The target is a cupin domain-containing protein: MNKLMQPASAGRPEEEKFYVVDSDAMAWGDGGGEGFLSKELLYSEDGRGAHLIKVEPGAYAGSHSHDRIEHLFVLEGDFYDQNQTYKKGDFVVREAGANHIAGSKNGALIFLMFI

The starting binder is an antibody Fv, numbered sequentially along each chain: VH: DVQLQESGPSLVKPSQTLSLTCSVTGDSIADEIWSWIRKFPGNRLEYMGFVNPMDITVYNPSLKSRISITRDTSKNQYYLDLNSVTTEDTATYYCANHGLKYWGQGTLVTVSA VL: DIVLTQSPATLSVTPGNSVSLSCRASQSVDNVLHWYQQKSHESPRLLIKYVSTRLSGIPSRFSGSGSGTDFTLSINSVETEDFGMYFCQQNYSSPRTFGGGTKLEIK

The two are predicted to dock like this:
């Protein structure tokens, strides 16, 4: 579980409840498997969150599942599971408990939310 | 505990196919990603490509249609075929896992008439 | 292809002294940069992954730093078993590429 990050930009009016994260200023960290890197954009104690995921060329994660619904959007490259390869612009939903593998041939950049 | 060992001919004639076998012991190849790398005279390393548990392959574009990486999980082996070799393919060939942490000993293949 | 340029090509050092080996990428690789050692008649050995993470069993005299395009492998108090070739390697973008290497030799 990763914590919610402070917004990269300074200050905002409290009553507006707006947040911004400068992901380009963040370093890539552990993304849950070899060749999966994460920038934690938002995090909550109950496991909800949002991440940028970089999938290195050739990265592969064997069958696994998550306790929360996974929404992902492919920003760049190719990303596949046991069923198909997804490309830039694809939005993928994995219901809680759905088993899947994950990988990329040439690398991918993904926006991922756990809700 | 995981050990990799390359095997195959040490001499191949130009225009022939270079074929190598990597034998893996100490673990199954079925659920891992396996790579081939070569080192030219002069210490230049080139990543050649990989095969994964779904038999998906990705090859270095410099090798394009000349390269094939396959596997046989029942023998716990995976293979390199490099077609239409020239003297410029003379190198030491290594098999390795995806993270390039476990490497074979390397086998020198000379391409010569 | 991302080109990794290592310098110097050869580095002569007296055991006990410290050295730094440079790796420069032709474009940003963020932190997806790894370091290998290869001694004569041996296979490459992964020393450091993701710029600064030493693998288990690698002596603490080895350390890595840098980001983006400029990376350094540092060896404090070089020991005689450290002589050999050192390569950097990126997997930020396909295909994976290696640097040309730095030979560390006894002065």

All structures and binding outcomes here are computed predictions, not laboratory measurements.

## Round 1

True or false: heavy-chain I56T+T57A strengthens binding to the target.

False; predicted binding gets far weaker, so the starting design remains the baseline. In CDR-H2, I56 rests against target Y80 and K105, while T57 only grazes K105. The variant cannot be placed reliably on the target. Threonine may offer too little hydrophobic surface, though neither substitution is tested alone.

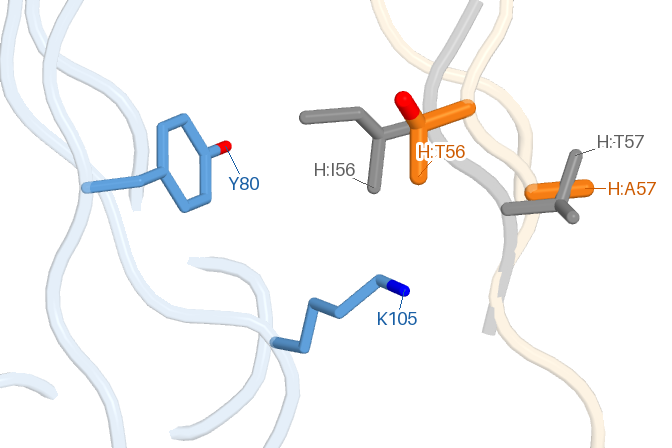
Heavy-chain I56T+T57A overlaid on the earlier pose, with old side chains gray, new ones orange, and target Y80 and K105 blue. In every panel, a dashed line is a polar contact in that particular model; only those that persist from model to model count as bonds in the text.

## Round 2

Does the heavy-chain I33H+H98D variant gain or lose affinity?

It loses predicted affinity, and the baseline stands. I33 in CDR-H1 lies against target Y60, and H98 in CDR-H3 hydrogen-bonds to the backbone of target G58. The new contacts are uncertain, but histidine may suit the aromatic patch less well, or aspartate may be repelled by nearby target acids.

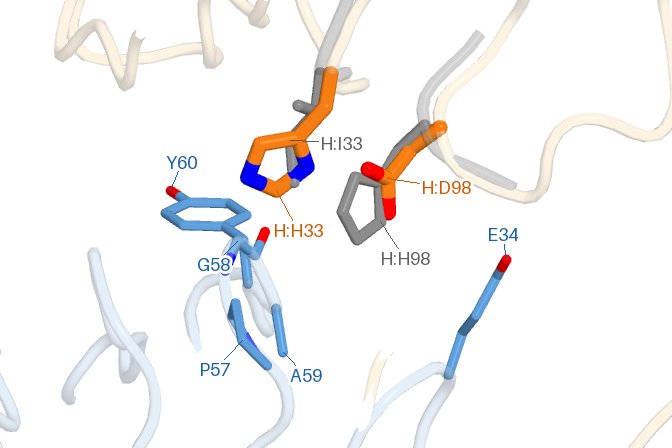
Heavy-chain I33H+H98D beside target E34, P57, G58, A59 and Y60.

## Round 3

Does the light-chain D30S variant lose affinity for the target?

No, predicted affinity is about the same, and the baseline is kept. This CDR-L1 aspartate packs against target W28 and hydrogen-bonds to it, whereas serine hardly reaches it. Those contacts therefore seem to add little.

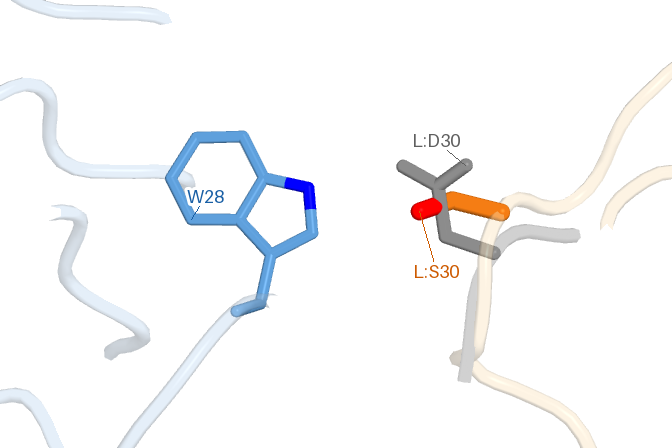
Light-chain D30S beside target W28.

## Round 4

Is binding preserved with heavy-chain N52S + light-chain N91D?

No, predicted binding is greatly reduced, and the pair is dropped. Heavy-chain N52 hydrogen-bonds to target Y80, while N91 in CDR-L3 bonds to target E56 and the P57 backbone. No dependable pose emerges. Serine may be too short for its partner, and aspartate would put a negative charge beside E56.

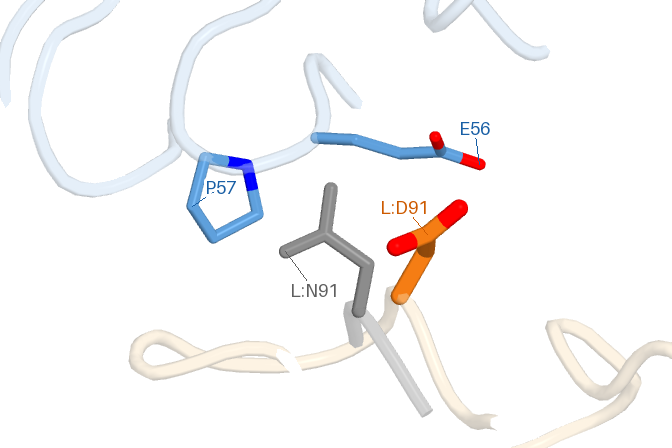
Light-chain N91D beside target E56 and P57.

## Round 5

Does heavy-chain P53Y compromise binding?

Yes, modelled binding is severely compromised, so proline stays. This CDR-H2 residue sits against target Y60. The variant's placement is unclear, but tyrosine plausibly crowds the site or relaxes a turn that proline holds rigid.

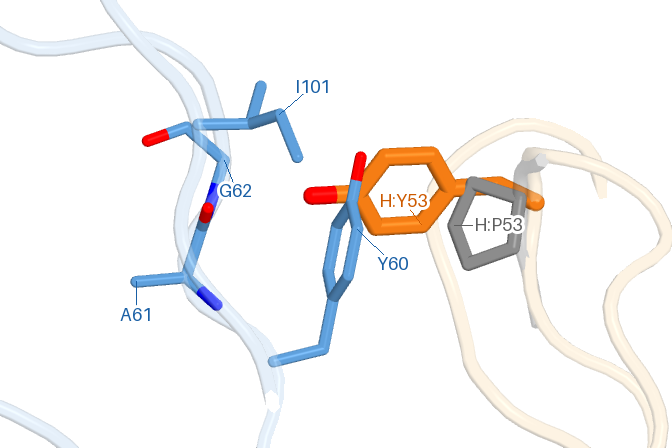
Heavy-chain P53Y overlaid on the earlier pose, near target Y60, A61, G62 and I101.

## Round 6

True or false: heavy-chain I33Y+N52I strengthens binding.

False; computed binding gets much weaker, and neither substitution is kept. I33 normally meets target Y60, and N52 hydrogen-bonds to target Y80. Isoleucine's side chain cannot make that bond, and tyrosine may be too bulky at 33. Without a trustworthy pose, either explanation is tentative.

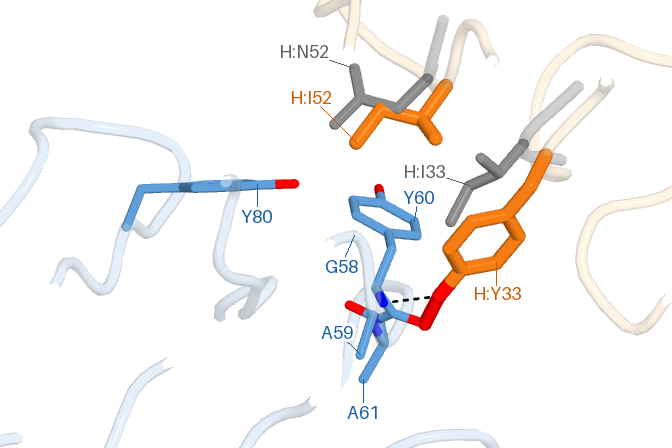
Heavy-chain I33Y+N52I near target G58, Y60 and Y80.

## Round 7

Does the heavy-chain E32K+M54R variant gain or lose affinity?

It gains predicted affinity and becomes the baseline. In CDR-H1, E32 has no stable partner, but K32 lies against target E34. In CDR-H2, R54 keeps methionine's contacts with target Y60 and Y80 while giving up Q82 and I101.

The binder also shifts. Heavy-chain I33 gains packing and a backbone hydrogen bond with target E34, and heavy-chain N52 bonds to the target's G58 backbone. Heavy-chain V58 and H98 and light-chain V32 lose their packing against target K105, G58 and E56, respectively. Added positive charge probably suits this acidic surface, though neither substitution can be credited alone.

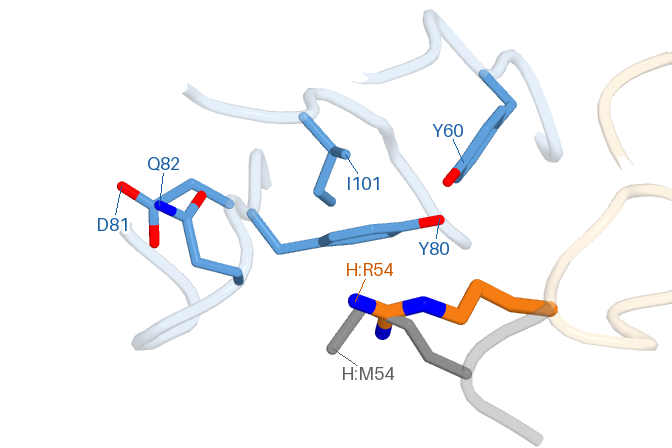
Heavy-chain M54R among target Y60, Y80, D81, Q82 and I101.

## Round 8

Does the heavy-chain R54H variant lose affinity?

Yes, predicted affinity falls sharply, and arginine is retained. R54 lies against target Y60 and Y80, whereas histidine yields no convincing pose. Methionine and arginine are both accommodated here, suggesting that a long, flexible side chain fits these tyrosines better than a short ring.

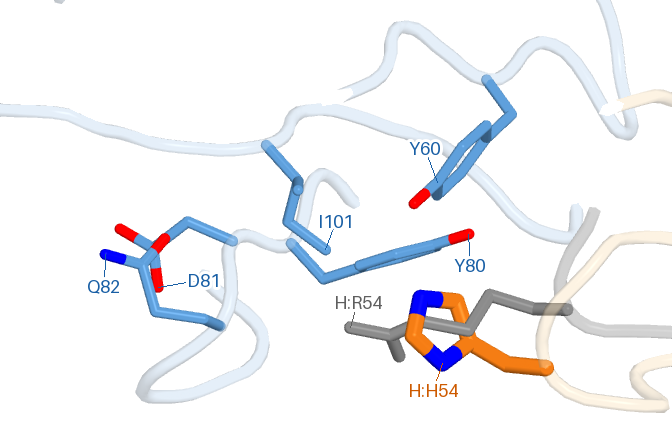
Heavy-chain R54H among target Y60, Y80, D81, Q82 and I101.

## Round 9

Is binding preserved with heavy-chain N52S + light-chain Y50N?

No, it is predicted to be much reduced, and the baseline holds. Heavy-chain N52 bonds to the target's G58 backbone. Y50 in CDR-L2 covers target W28, G29, D30 and L37 and hydrogen-bonds to that D30. The variant's contacts are unresolved, but both smaller side chains could leave gaps.

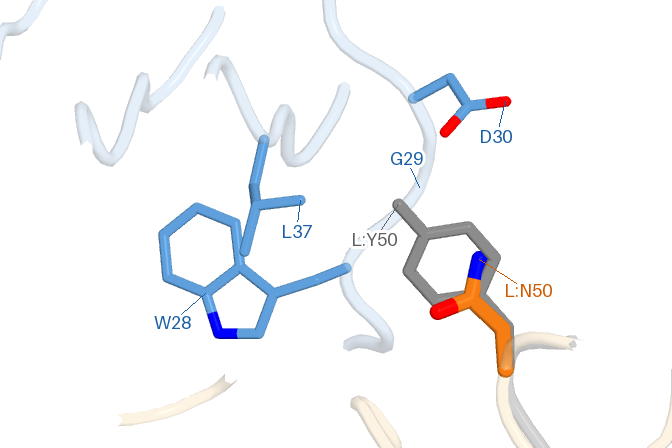
Light-chain Y50N overlaid on the earlier pose, near target W28, G29, D30 and L37.

## Round 10

Does heavy-chain F50H+P53T compromise binding?

Yes, predicted binding suffers badly, so the pair is discarded. These CDR-H2 residues rest on target G58 and Y60, respectively. The variant has no reliable placement; more polar replacements may weaken this packing, and losing proline may loosen the loop.

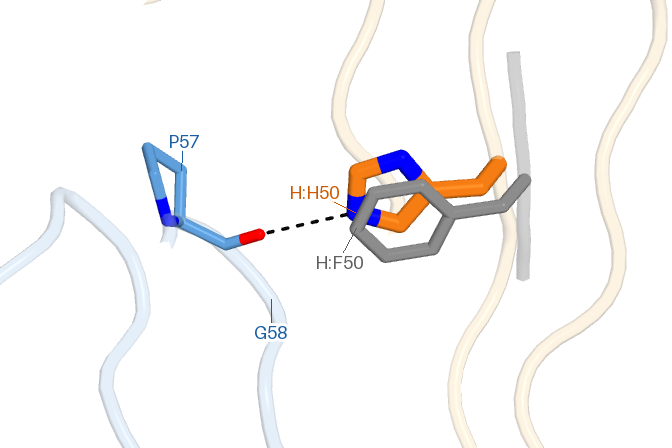
Heavy-chain F50H beside target P57 and G58.

## Round 11

True or false: light-chain D30S+Y50F strengthens binding.

True, predicted binding improves, and this becomes the baseline. F50 still covers target W28, G29, D30 and L37 but lacks tyrosine's hydrogen bond to target D30. Light-chain S30 only brushes target W28, giving up aspartate's packing and hydrogen bond there and a salt bridge to target K39.

These losses do not explain the gain. Removing negative charge or avoiding a buried hydroxyl may help. D30S alone is neutral in round 3, which hints at a role for Y50F, but that comparison predates the shift in pose.

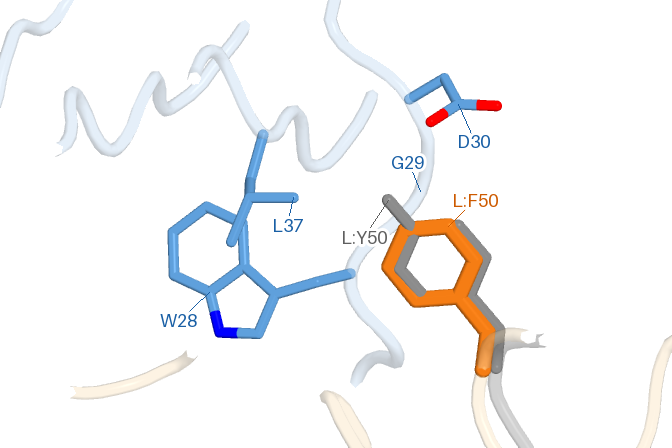
Light-chain Y50F beside target W28, G29, D30 and L37.

## Round 12

Does the heavy-chain F50Y variant gain or lose affinity?

It gains modelled affinity and is carried forward as the baseline. The ring stays against target G58, and tyrosine adds hydrogen bonds to target E56 and the P57 backbone. The hydroxyl probably helps because it finds polar partners without sacrificing the existing packing.

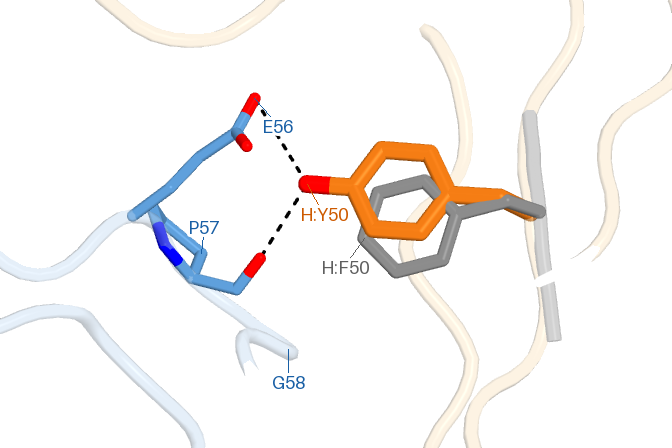
Heavy-chain F50Y beside target E56, P57 and G58.

## Round 13

Does the variant with heavy-chain H98N + light-chain N31V lose affinity?

Yes, the predicted loss is large, and both are rejected. Heavy-chain H98 now touches target E34 and hydrogen-bonds to target E56. N31 in CDR-L1 meets target A27 and W28, bonding to the latter's backbone. No firm pose is found, but valine cannot replace that side-chain bond, and asparagine may not match histidine's reach.

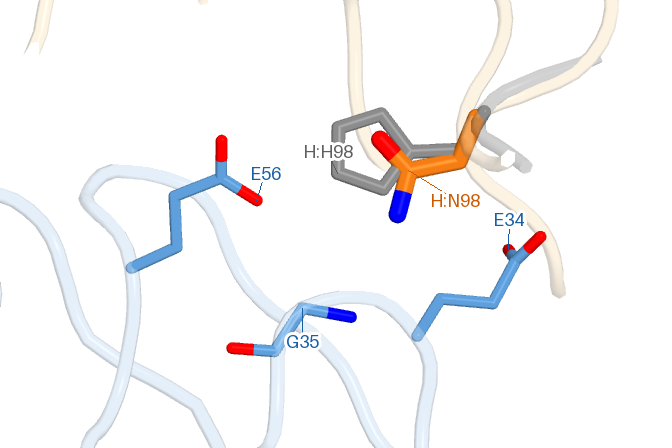
Heavy-chain H98N overlaid on the earlier pose, near target E34, G35 and E56.

## Round 14

Is binding preserved in the light-chain S30L variant?

No, computed binding is greatly reduced, so serine stays. Leucine packs against target W28, which serine only skims, so the contacts do not account for the decline. Since aspartate and serine are both tolerated, this position may prefer a small polar residue.

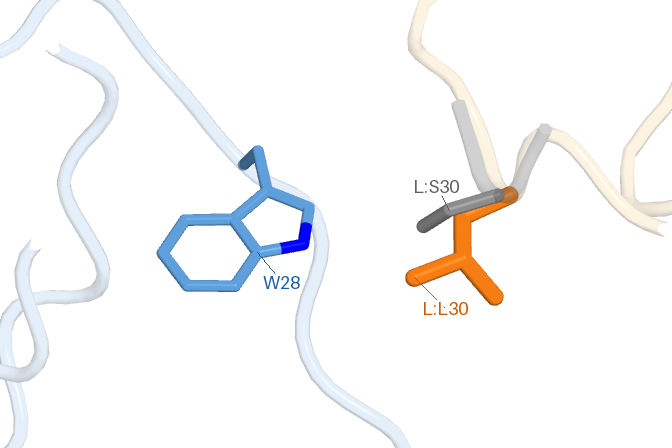
Light-chain S30L beside target W28.

## Round 15

Does light-chain F50Y+R96I compromise binding?

Yes, predicted binding is heavily compromised, and the baseline is unchanged. R96 in CDR-L3 forms a salt bridge with target E56, while isoleucine finds no lasting contact. Light-chain Y50 keeps target L37 but leaves W28, G29 and D30 to pack against and hydrogen-bond to E56.

The binder shifts, and heavy-chain K32 and I33 lose target E34. Heavy-chain Y50 and V58 gain contacts with target K105, and heavy-chain H98 bonds to the target's P57 backbone. The missing salt bridge is a plausible cause, though the substitutions are not separated.

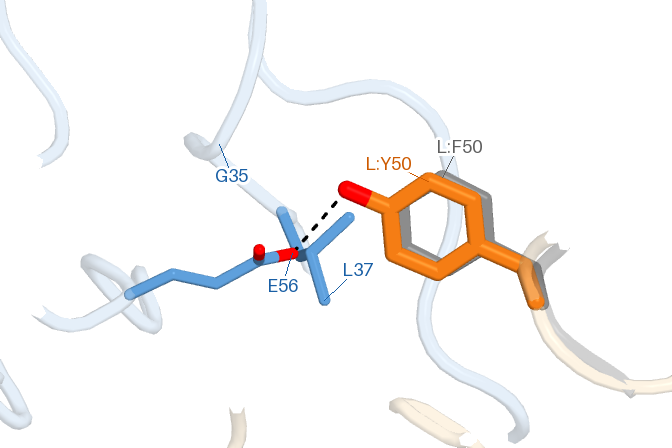
Light-chain F50Y near target G35, L37 and E56, with the old binder overlaid on the new pose.

## What does this target want from a binder?

The best design comes from round 12 and is predicted to bind far better than the start, with a confidently modelled interface. It carries heavy-chain E32K+F50Y+M54R and light-chain D30S+Y50F.

Its sequence is: VH: DVQLQESGPSLVKPSQTLSLTCSVTGDSIADKIWSWIRKFPGNRLEYMGYVNPRDITVYNPSLKSRISITRDTSKNQYYLDLNSVTTEDTATYYCANHGLKYWGQGTLVTVSA VL: DIVLTQSPATLSVTPGNSVSLSCRASQSVSNVLHWYQQKSHESPRLLIKFVSTRLSGIPSRFSGSGSGTDFTLSINSVETEDFGMYFCQQNYSSPRTFGGGTKLEIK

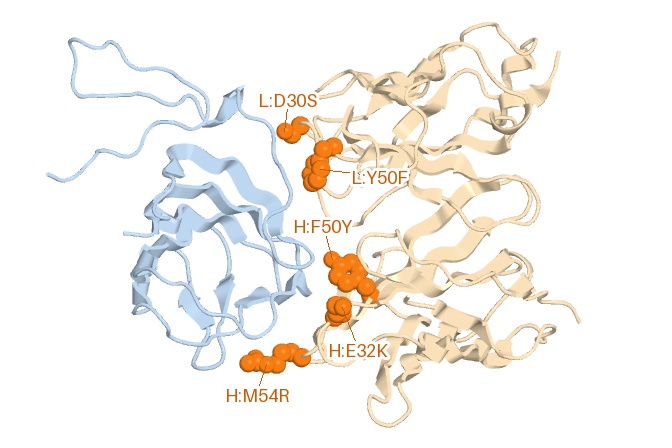
The final complex, with the target pale blue, the binder pale orange and side chains that differ from the start as orange spheres.

The predictions favor positive charges and hydrogen-bond donors facing the target's acids. Target E56 engages light-chain R96 and heavy-chain Y50 and H98. Target E34 meets heavy-chain K32, I33 and H98, and target D30 pairs with light-chain framework residue K49.

Around target Y60 and Y80, they favor nonpolar heavy-chain I33, P53 and I56, a hydrogen-bonding N52, and a long, flexible side chain at 54. Around target W28 and L37, they favor an aromatic light-chain F50 and nonpolar V32, with N31 bonding to the target backbone and a small polar residue at light-chain 30.

Single substitutions argue against tyrosine at heavy-chain 53, histidine at heavy-chain 54 and leucine at light-chain 30. Paired ones suggest, less firmly, avoiding new acids near target E56, smaller or more polar packing residues, and loss of the light-chain R96 salt bridge.